# Fitting an antibody Fv to a Geomonas response regulatory domain

The target is a response regulatory domain-containing protein from Geomonas. Its binding site lies along the C-terminal helix and the loops beside it.

Target sequence: METSNRESGSLSLLLVEDDAEACTLVARALSMKFRQIRLLTAENGALGLELYQEHRPDIVLTDIKMPVMDGITMAGKIRELHDHAVICVLSAYCDAQEYRKQAEGLDVCHFLPKPVDYSTLFAAIDDCIATVAKRWS

Starting Fv: VH: QVQLVQSGSEVKKPGASVTVSCKASGYTFTSYYMHWVRQAPGQGLEWIGWIDPEDEETNYGQKFEDRVSMTRETSISTAYMELRSLRSDDTAVYYCLTFIILEGTFSAYWGQGTLVTVSS VL: DIQMTQSPSTLSASVGDRVTITCRASQTVDDFLAWYQQKPGKAPNILIYKASNLVNGVPARFSGGGSGTEFTLTISGLQPDDFATYYCQQGKDGRLTFGQGTKVEIK

Predicted starting complex, target first:
Amino acid sequence: METSNRESGSLSLLLVEDDAEACTLVARALSMKFRQIRLLTAENGALGLELYQEHRPDIVLTDIKMPVMDGITMAGKIRELHDHAVICVLSAYCDAQEYRKQAEGLDVCHFLPKPVDYSTLFAAIDDCIATVAKRWS
Amino acid sequence: QVQLVQSGSEVKKPGASVTVSCKASGYTFTSYYMHWVRQAPGQGLEWIGWIDPEDEETNYGQKFEDRVSMTRETSISTAYMELRSLRSDDTAVYYCLTFIILEGTFSAYWGQGTLVTVSS
Amino acid sequence: DIQMTQSPSTLSASVGDRVTITCRASQTVDDFLAWYQQKPGKAPNILIYKASNLVNGVPARFSGGGSGTEFTLTISGLQPDDFATYYCQQGKDGRLTFGQGTKVEIK
């Protein structure tokens, strides 16, 4: 679940990705780029929601299509828990238009088409970090 | 190095206006709110409001809503706070303040303060 | 807006003492609470954010506690450098409110 031993109270990010190899690669990239960020991982939206309820991560980064509970359903439930949650979604390009409309109703901070390169991902995470700072203040 | 540098002290008469500037460096100016806070001599801290430098959205404290205007100039990374219809009880040190997350850690940065004295 | 009340207004303590300052909110602010130290003639410096998170570079003798409506700042082993005024600040919903301050005087 948690992939980094960071100081308590550091900014935290929940990565929800059902492909274990992709999850590992993205988690490592995020940990190397944002060394002070506490990273949590989940393999579907149901587990992601459980981690959100338990840990209240500052940022949620989720794939959309996942077994058990998809990322849009999870994001909707998280928004009901915390109106100001900072959520970014990743979407395959073939269904991006339909999911973008649903994501707009949830005030998703970023909607990123896959495949996403690391520079685009890191820029989006930097913007999520700024949003967290704004909402925390 | 994050730094907020404010304009110099001002002496004003009642009824006048004052504008205090705050020049930011060391971070992405448009990504974080700029707050303004004041402190009357011997008194505590009082929040005036914030501006989002990206789009100039503002949120003002109820006490100041009718008298304050916040603006910014992104090309020089500078925020401005104008307080109108000054009264003697507006005499205070005025601070700019921003909250930033750098490398996953939160901090707050304050300008050095600008003394505004309102006297007849 | 949410009112923040600190106690005590002033306290006197000796080097080495354990000092606790309390901050009470008029309604829940969850963990959106920060603590600041201010020395005469200077801008405040943040010590604690999110109620209990120590800002980098702040001495470990400072700690924060509480949630919801009641919060504490504790200084364990007071040092001469800790003579200052301390403020709590809530930031829920992006609108800030400060407590009235607590002046800590070194005997």

All structures here are computed, and each change in binding reflects how a predictive model rates that variant's interface, not a measurement. Binder residues are marked VH or VL and numbered sequentially along each chain; unmarked residues belong to the target. Each step modifies the running best, initially the starting Fv.

## Along the target's C-terminal helix

Is the variant with VL F32M and VL G91Y worth synthesizing for tighter binding?

Prediction: No, it probably binds far worse. VL F32 in CDR-L1 rests against W136, while VL G91 in CDR-L3 only grazes R135, W136 and S137. The variant cannot be placed reliably on the target, so its contacts are unknown. Tyrosine may crowd the helix end, and methionine gives up an aromatic face.

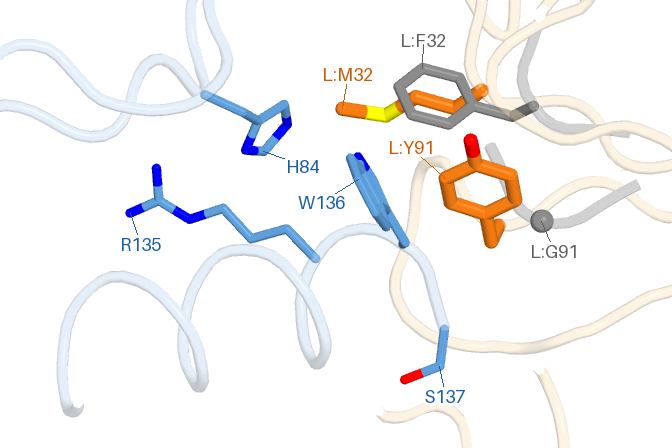
VL F32M and VL G91Y near H84, R135, W136 and S137, with old side chains gray, new ones orange and target residues blue. Here and below, any dashes link polar atoms that lie close in one sampled model; only those that persist from model to model count as bonds in the text.

Is binding diminished by VL F32W with VL G91Y?

Prediction: Yes, greatly. VL position 32 stays aromatic this time, yet again no dependable bound structure emerges. The shared tyrosine at VL position 91 is a natural suspect, although both variants also replace the phenylalanine that meets W136.

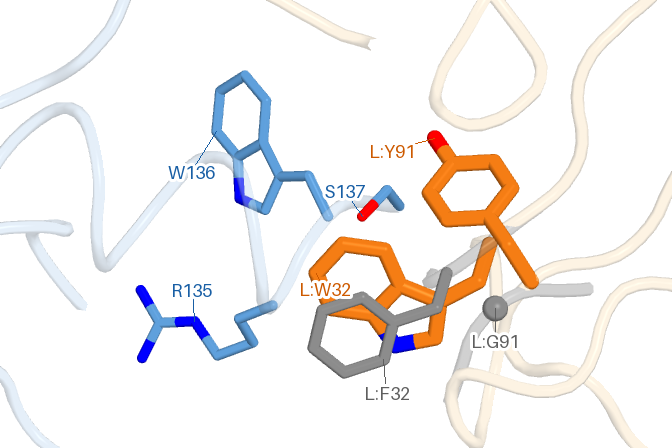
VL F32W and VL G91Y beside R135, W136 and S137.

Would VH I101N with VL R95S be preferred over the running best?

Prediction: No, the running best binds better. VH I101 in CDR-H3 covers a hydrophobic patch of L11, I129, V132 and A133. Asparagine keeps L11 and I129 and hydrogen-bonds to the I129 backbone, but loses V132 and A133. A polar amide probably suits this greasy surface poorly. VL position 95 makes no lasting contact in either form.

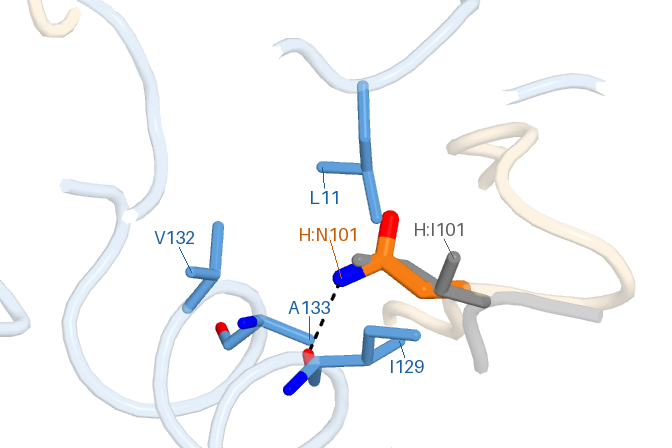
VH I101N with L11, I129, V132 and A133.

How would VH Y32I with VL R95I change engagement with the target?

Prediction: It weakens engagement sharply. VH Y32 in CDR-H1 lies against A130 and A133, whose small side chains may suit a flat ring better than a branched isoleucine. VL R95 has no stable target contact to lose, but the variant's placement is too uncertain to assign blame.

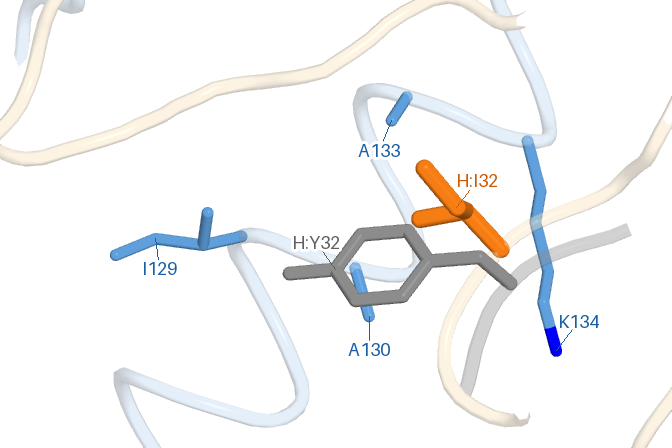
VH Y32I beside I129, A130, A133 and K134.

Which binds more tightly, the running best or the variant with VH F99W and VL G91L?

Prediction: The running best, by a wide margin. Tryptophan at VH position 99 in CDR-H3 keeps the contact with S137, and VL L91 now presses against W136. These contacts do not explain the loss, though extra bulk may fit poorly around the target's terminus.

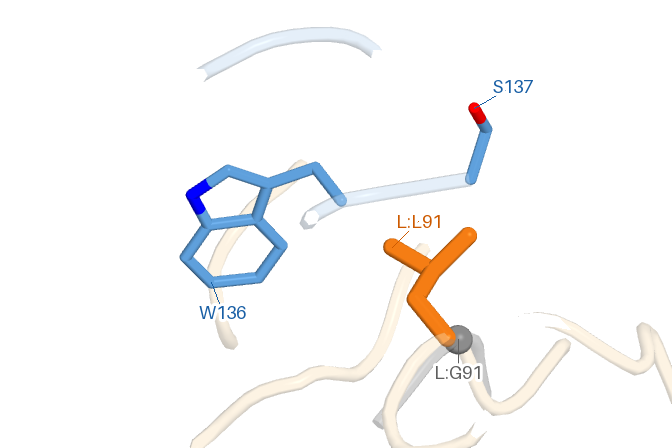
VL G91L next to W136 and S137.

For tighter binding, is VH Y33D with VH F106W worth making?

Prediction: No, it probably binds worse. In CDR-H1, VH D33 keeps the tyrosine's contact with K134 and adds a salt bridge. In CDR-H3, VH W106 retains W136 and reaches A133. The decline has no clear cause, but K134 already pairs with VH D52, so another acid may not repay the loss of a ring.

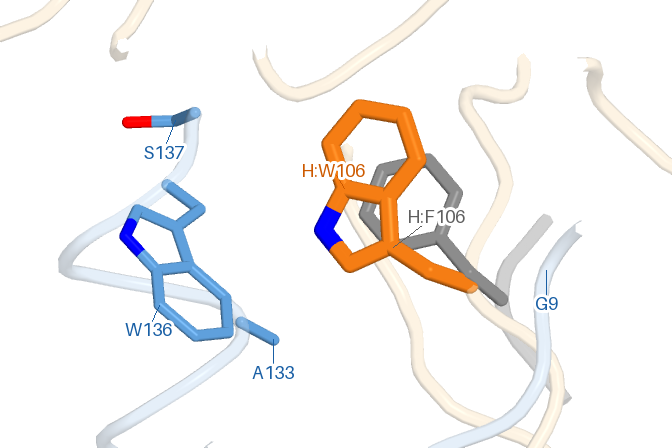
VH F106W among G9, A133, W136 and S137.

## The flanking loops and CDR-L3

Do VH S31D and VH E103S together diminish binding?

Prediction: Yes, it is diminished. VH position 31 in CDR-H1 only skims A130 and K134, as either serine or aspartate. In CDR-H3, VH S103 forms a backbone hydrogen bond with Q36, which the glutamate hardly reaches. Nothing in these contacts accounts for the drop.

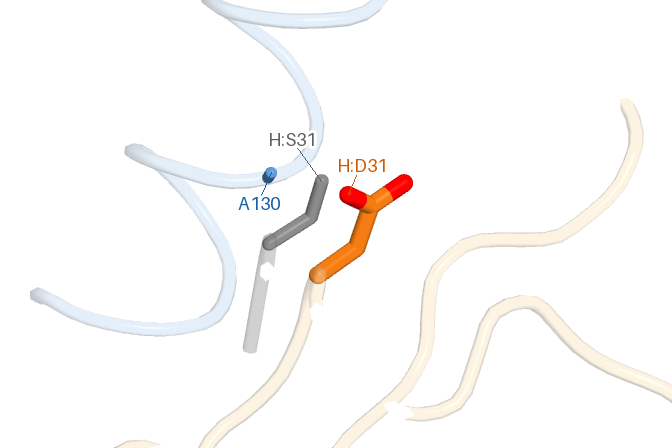
VH S31D near A130.

Would VH F106Y with VL N53G be preferred for engaging the target?

Prediction: No, it binds about as well as the running best, which is kept. The VH 106 ring leaves W136 for S10, L11 and V132, and the residue hydrogen-bonds to D58 and, backbone to backbone, to G9. In CDR-L2, glycine gives up most of the contact VL N53 makes with G9. Gains and losses may cancel.

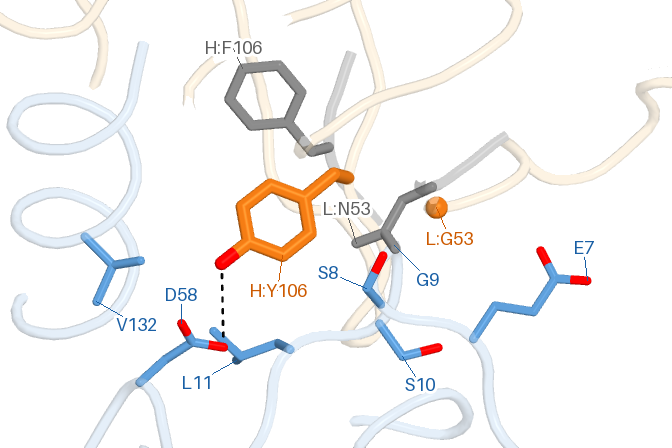
VH F106Y and VL N53G with G9, S10, L11, D58 and V132.

What would VL G91S with VL K92R do to engagement?

Prediction: It strengthens engagement, and both substitutions enter the running best. VL S91 hydrogen-bonds to the W136 backbone and meets S137, where glycine makes only glancing contact. VL R92 forms a salt bridge with D83, whereas lysine has no steady partner. A small hydroxyl plausibly fits the tight space, and arginine's broad charged group suits a carboxylate, but their contributions cannot be separated.

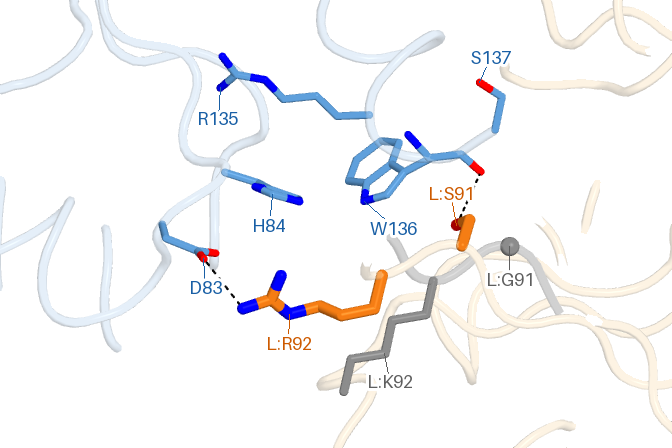
VL G91S and VL K92R with D83, H84, R135, W136 and S137.

Compare VL S91Q plus VL R92K with the running best: which binds more tightly?

Prediction: The running best does. Glutamine leans on W136 but loses the serine's hydrogen bond to its backbone, and returning to lysine removes the D83 salt bridge. Positive charge alone seems insufficient to hold that pairing.

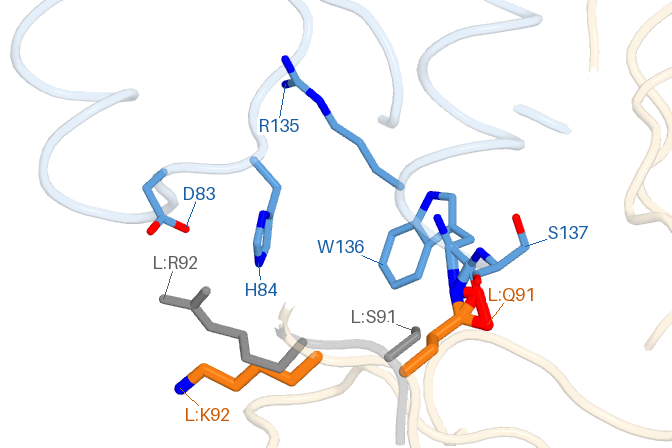
VL S91Q and VL R92K with D83, H84, R135, W136 and S137.

Is VH Y32F with VL R92S worth synthesizing to tighten binding?

Prediction: No, it likely binds worse. Without its hydroxyl, the VH 32 ring keeps A133 but loses A130. VL S92, short and uncharged, cannot maintain the salt bridge with D83. Either loss could matter.

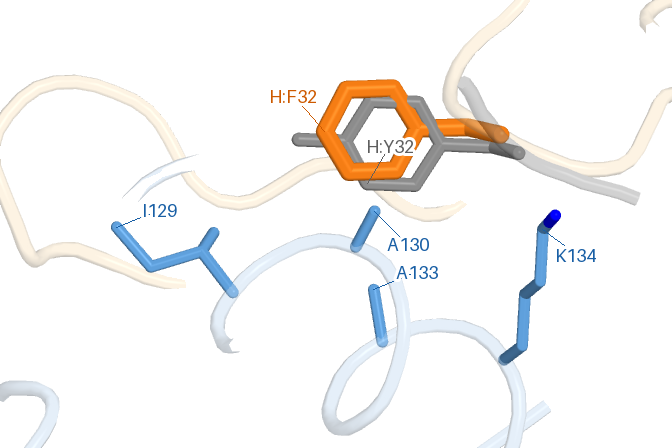
VH Y32F beside I129, A130, A133 and K134.

## Around CDR-H3 and CDR-H1

Is binding diminished in the variant with VH I101W and VL L54T?

Prediction: Yes, severely. Tryptophan covers the isoleucine's hydrophobic patch and adds S10, but the backbone hydrogen bond between VH G104 and L11 disappears. The large ring may push CDR-H3 out of register. In CDR-L2, threonine loses the leucine's faint contact with S8 and G9.

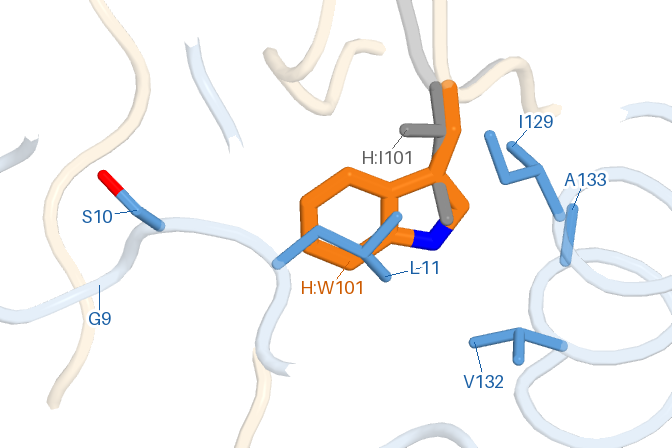
VH I101W among S10, L11, I129, V132 and A133.

Would VH Y33R with VL L96V be a better choice than the running best?

Prediction: No, the running best binds better. Arginine stays against K134 and hydrogen-bonds to the backbones of K134 and S137, but its positive charge may be unwelcome beside a lysine. In CDR-L3, the shorter valine loses the leucine's contact with S137.

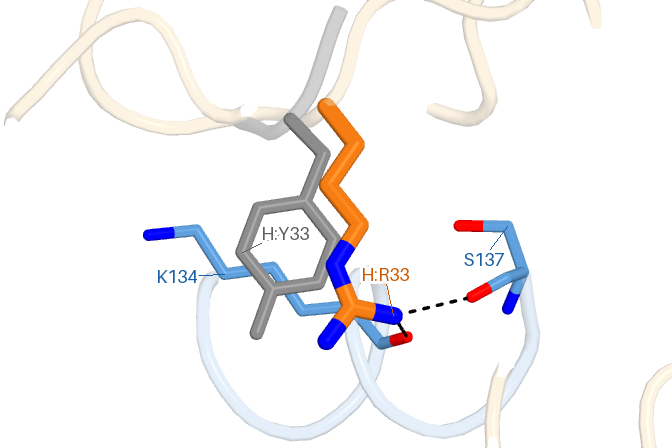
VH Y33R next to K134 and S137.

How would VH I101V with VH G104L alter engagement?

Prediction: It strengthens engagement, and both substitutions are carried forward. VH L104 keeps the glycine's backbone hydrogen bond with L11 and adds a side chain that nestles against F34, Q36, I37 and I129. VH V101 holds L11 and I129 while releasing V132 and A133. Leucine probably buries more hydrophobic surface, and valine may make room for it, though neither is tested alone.

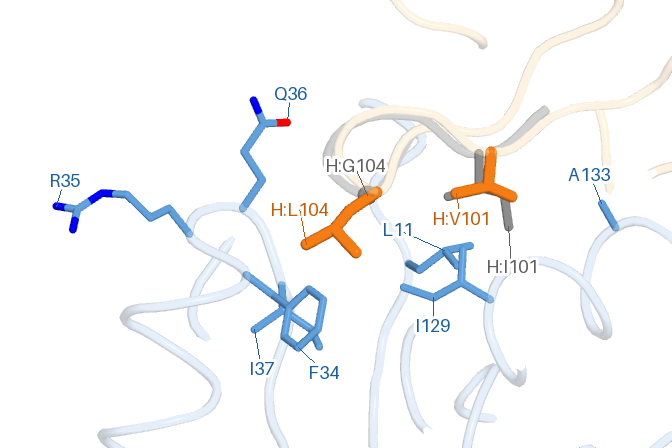
VH I101V and VH G104L with L11, F34, Q36, I37, I129 and A133.

Which is the tighter binder, VH Y32F plus VL S91T or the running best?

Prediction: The running best, by far. VH F32 retains A130 and A133, while VL T91 keeps the hydrogen bond to the W136 backbone and adds packing against W136 and S137. The contacts leave so large a loss unexplained; the missing tyrosine hydroxyl or threonine's extra methyl could be responsible.

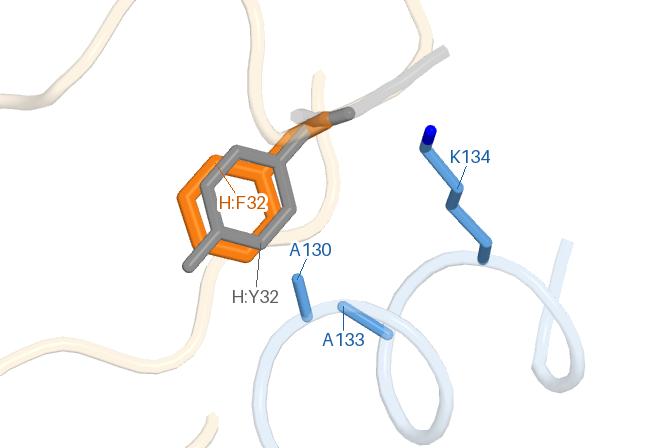
VH Y32F beside A130, A133 and K134.

If tighter binding is the goal, is VH L104F with VL R92N worth making?

Prediction: No, it probably binds worse. Phenylalanine keeps the leucine's contacts and extends its packing to L11, L13, I59 and I125. VL N92, however, loses the D83 salt bridge and merely brushes H84. That loss may outweigh the added packing, or the ring itself may be too large.

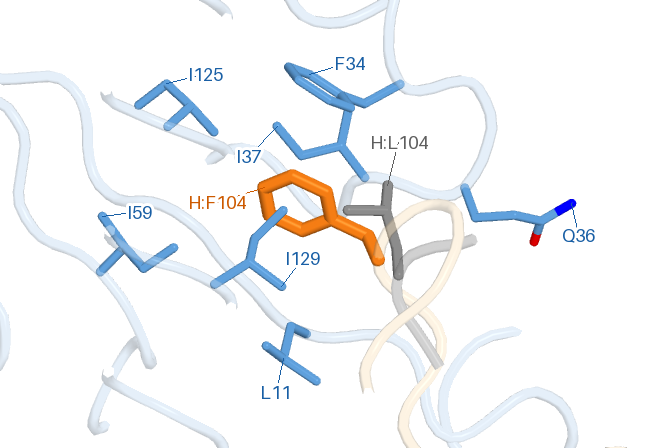
VH L104F among L11, F34, Q36, I37, I59, I125 and I129.

Does binding diminish with VH H35Y and VL N56I?

Prediction: Yes, drastically. In CDR-H1, tyrosine keeps the histidine's contact with S137 and adds a hydrogen bond, but VH F99 loses its hold on W136. The longer side chain may disturb the fit around the terminus, despite new VL hydrogen bonds there. VL position 56 in CDR-L2 has no consistent target contact either way.

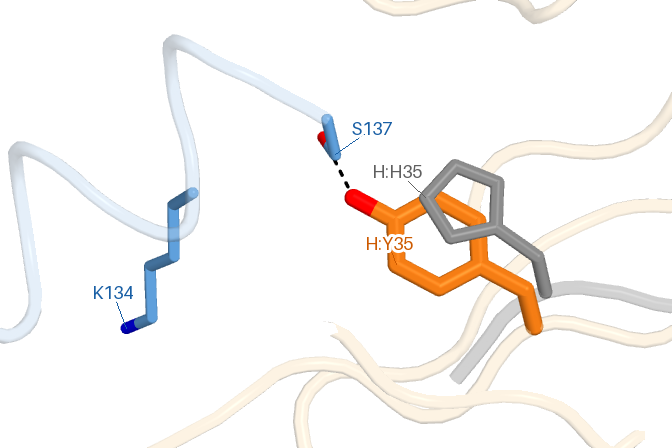
VH H35Y near K134 and S137.

## The whole interface

The overall best design carries VH I101V, VH G104L, VL G91S and VL K92R. It is predicted to bind far better than the starting Fv, with a confidently modelled interface.

Final Fv: VH: QVQLVQSGSEVKKPGASVTVSCKASGYTFTSYYMHWVRQAPGQGLEWIGWIDPEDEETNYGQKFEDRVSMTRETSISTAYMELRSLRSDDTAVYYCLTFIVLELTFSAYWGQGTLVTVSS VL: DIQMTQSPSTLSASVGDRVTITCRASQTVDDFLAWYQQKPGKAPNILIYKASNLVNGVPARFSGGGSGTEFTLTISGLQPDDFATYYCQQSRDGRLTFGQGTKVEIK

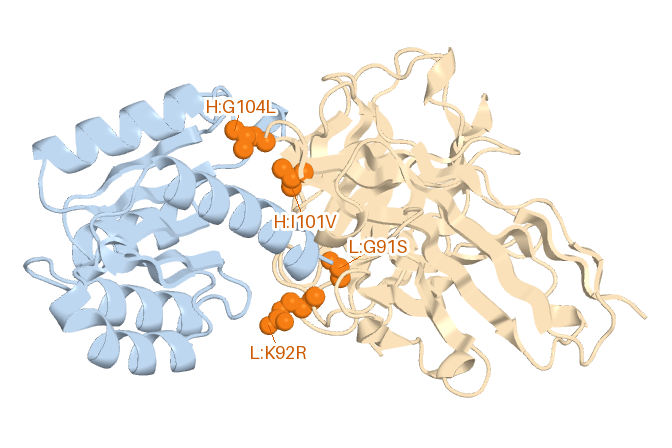
The final complex, with the target pale blue, the binder pale orange and side chains that differ from the start as orange spheres.

What does this target want from a binder?

The predictions favor aromatic rings along the C-terminal helix: VH F99, VH F106, VL F32 and VL Y49 around W136, VH Y32 over A130 and A133, and VH Y33 against K134. On the hydrophobic surface around L11, F34 and I129, they favor a compact aliphatic residue at VH 101 paired with leucine at VH 104, whose backbone bonds to L11.

They also favor a small serine at VL 91 for the W136 backbone, together with arginine at VL 92 for D83. Other salt bridges complete the modelled interface: VH D52 with K134, VL D31 with R56, and VL K50 with D58.

Because substitutions come in pairs, the warnings are inferences. The predictions disfavor variants with anything larger than serine at VL 91, a polar or bulky residue at VH 101, bigger rings beside S137, or replacements for VH Y32, VH Y33 or VL R92. Extra contacts often accompany weaker predicted binding here, so fit appears to matter more than added bulk.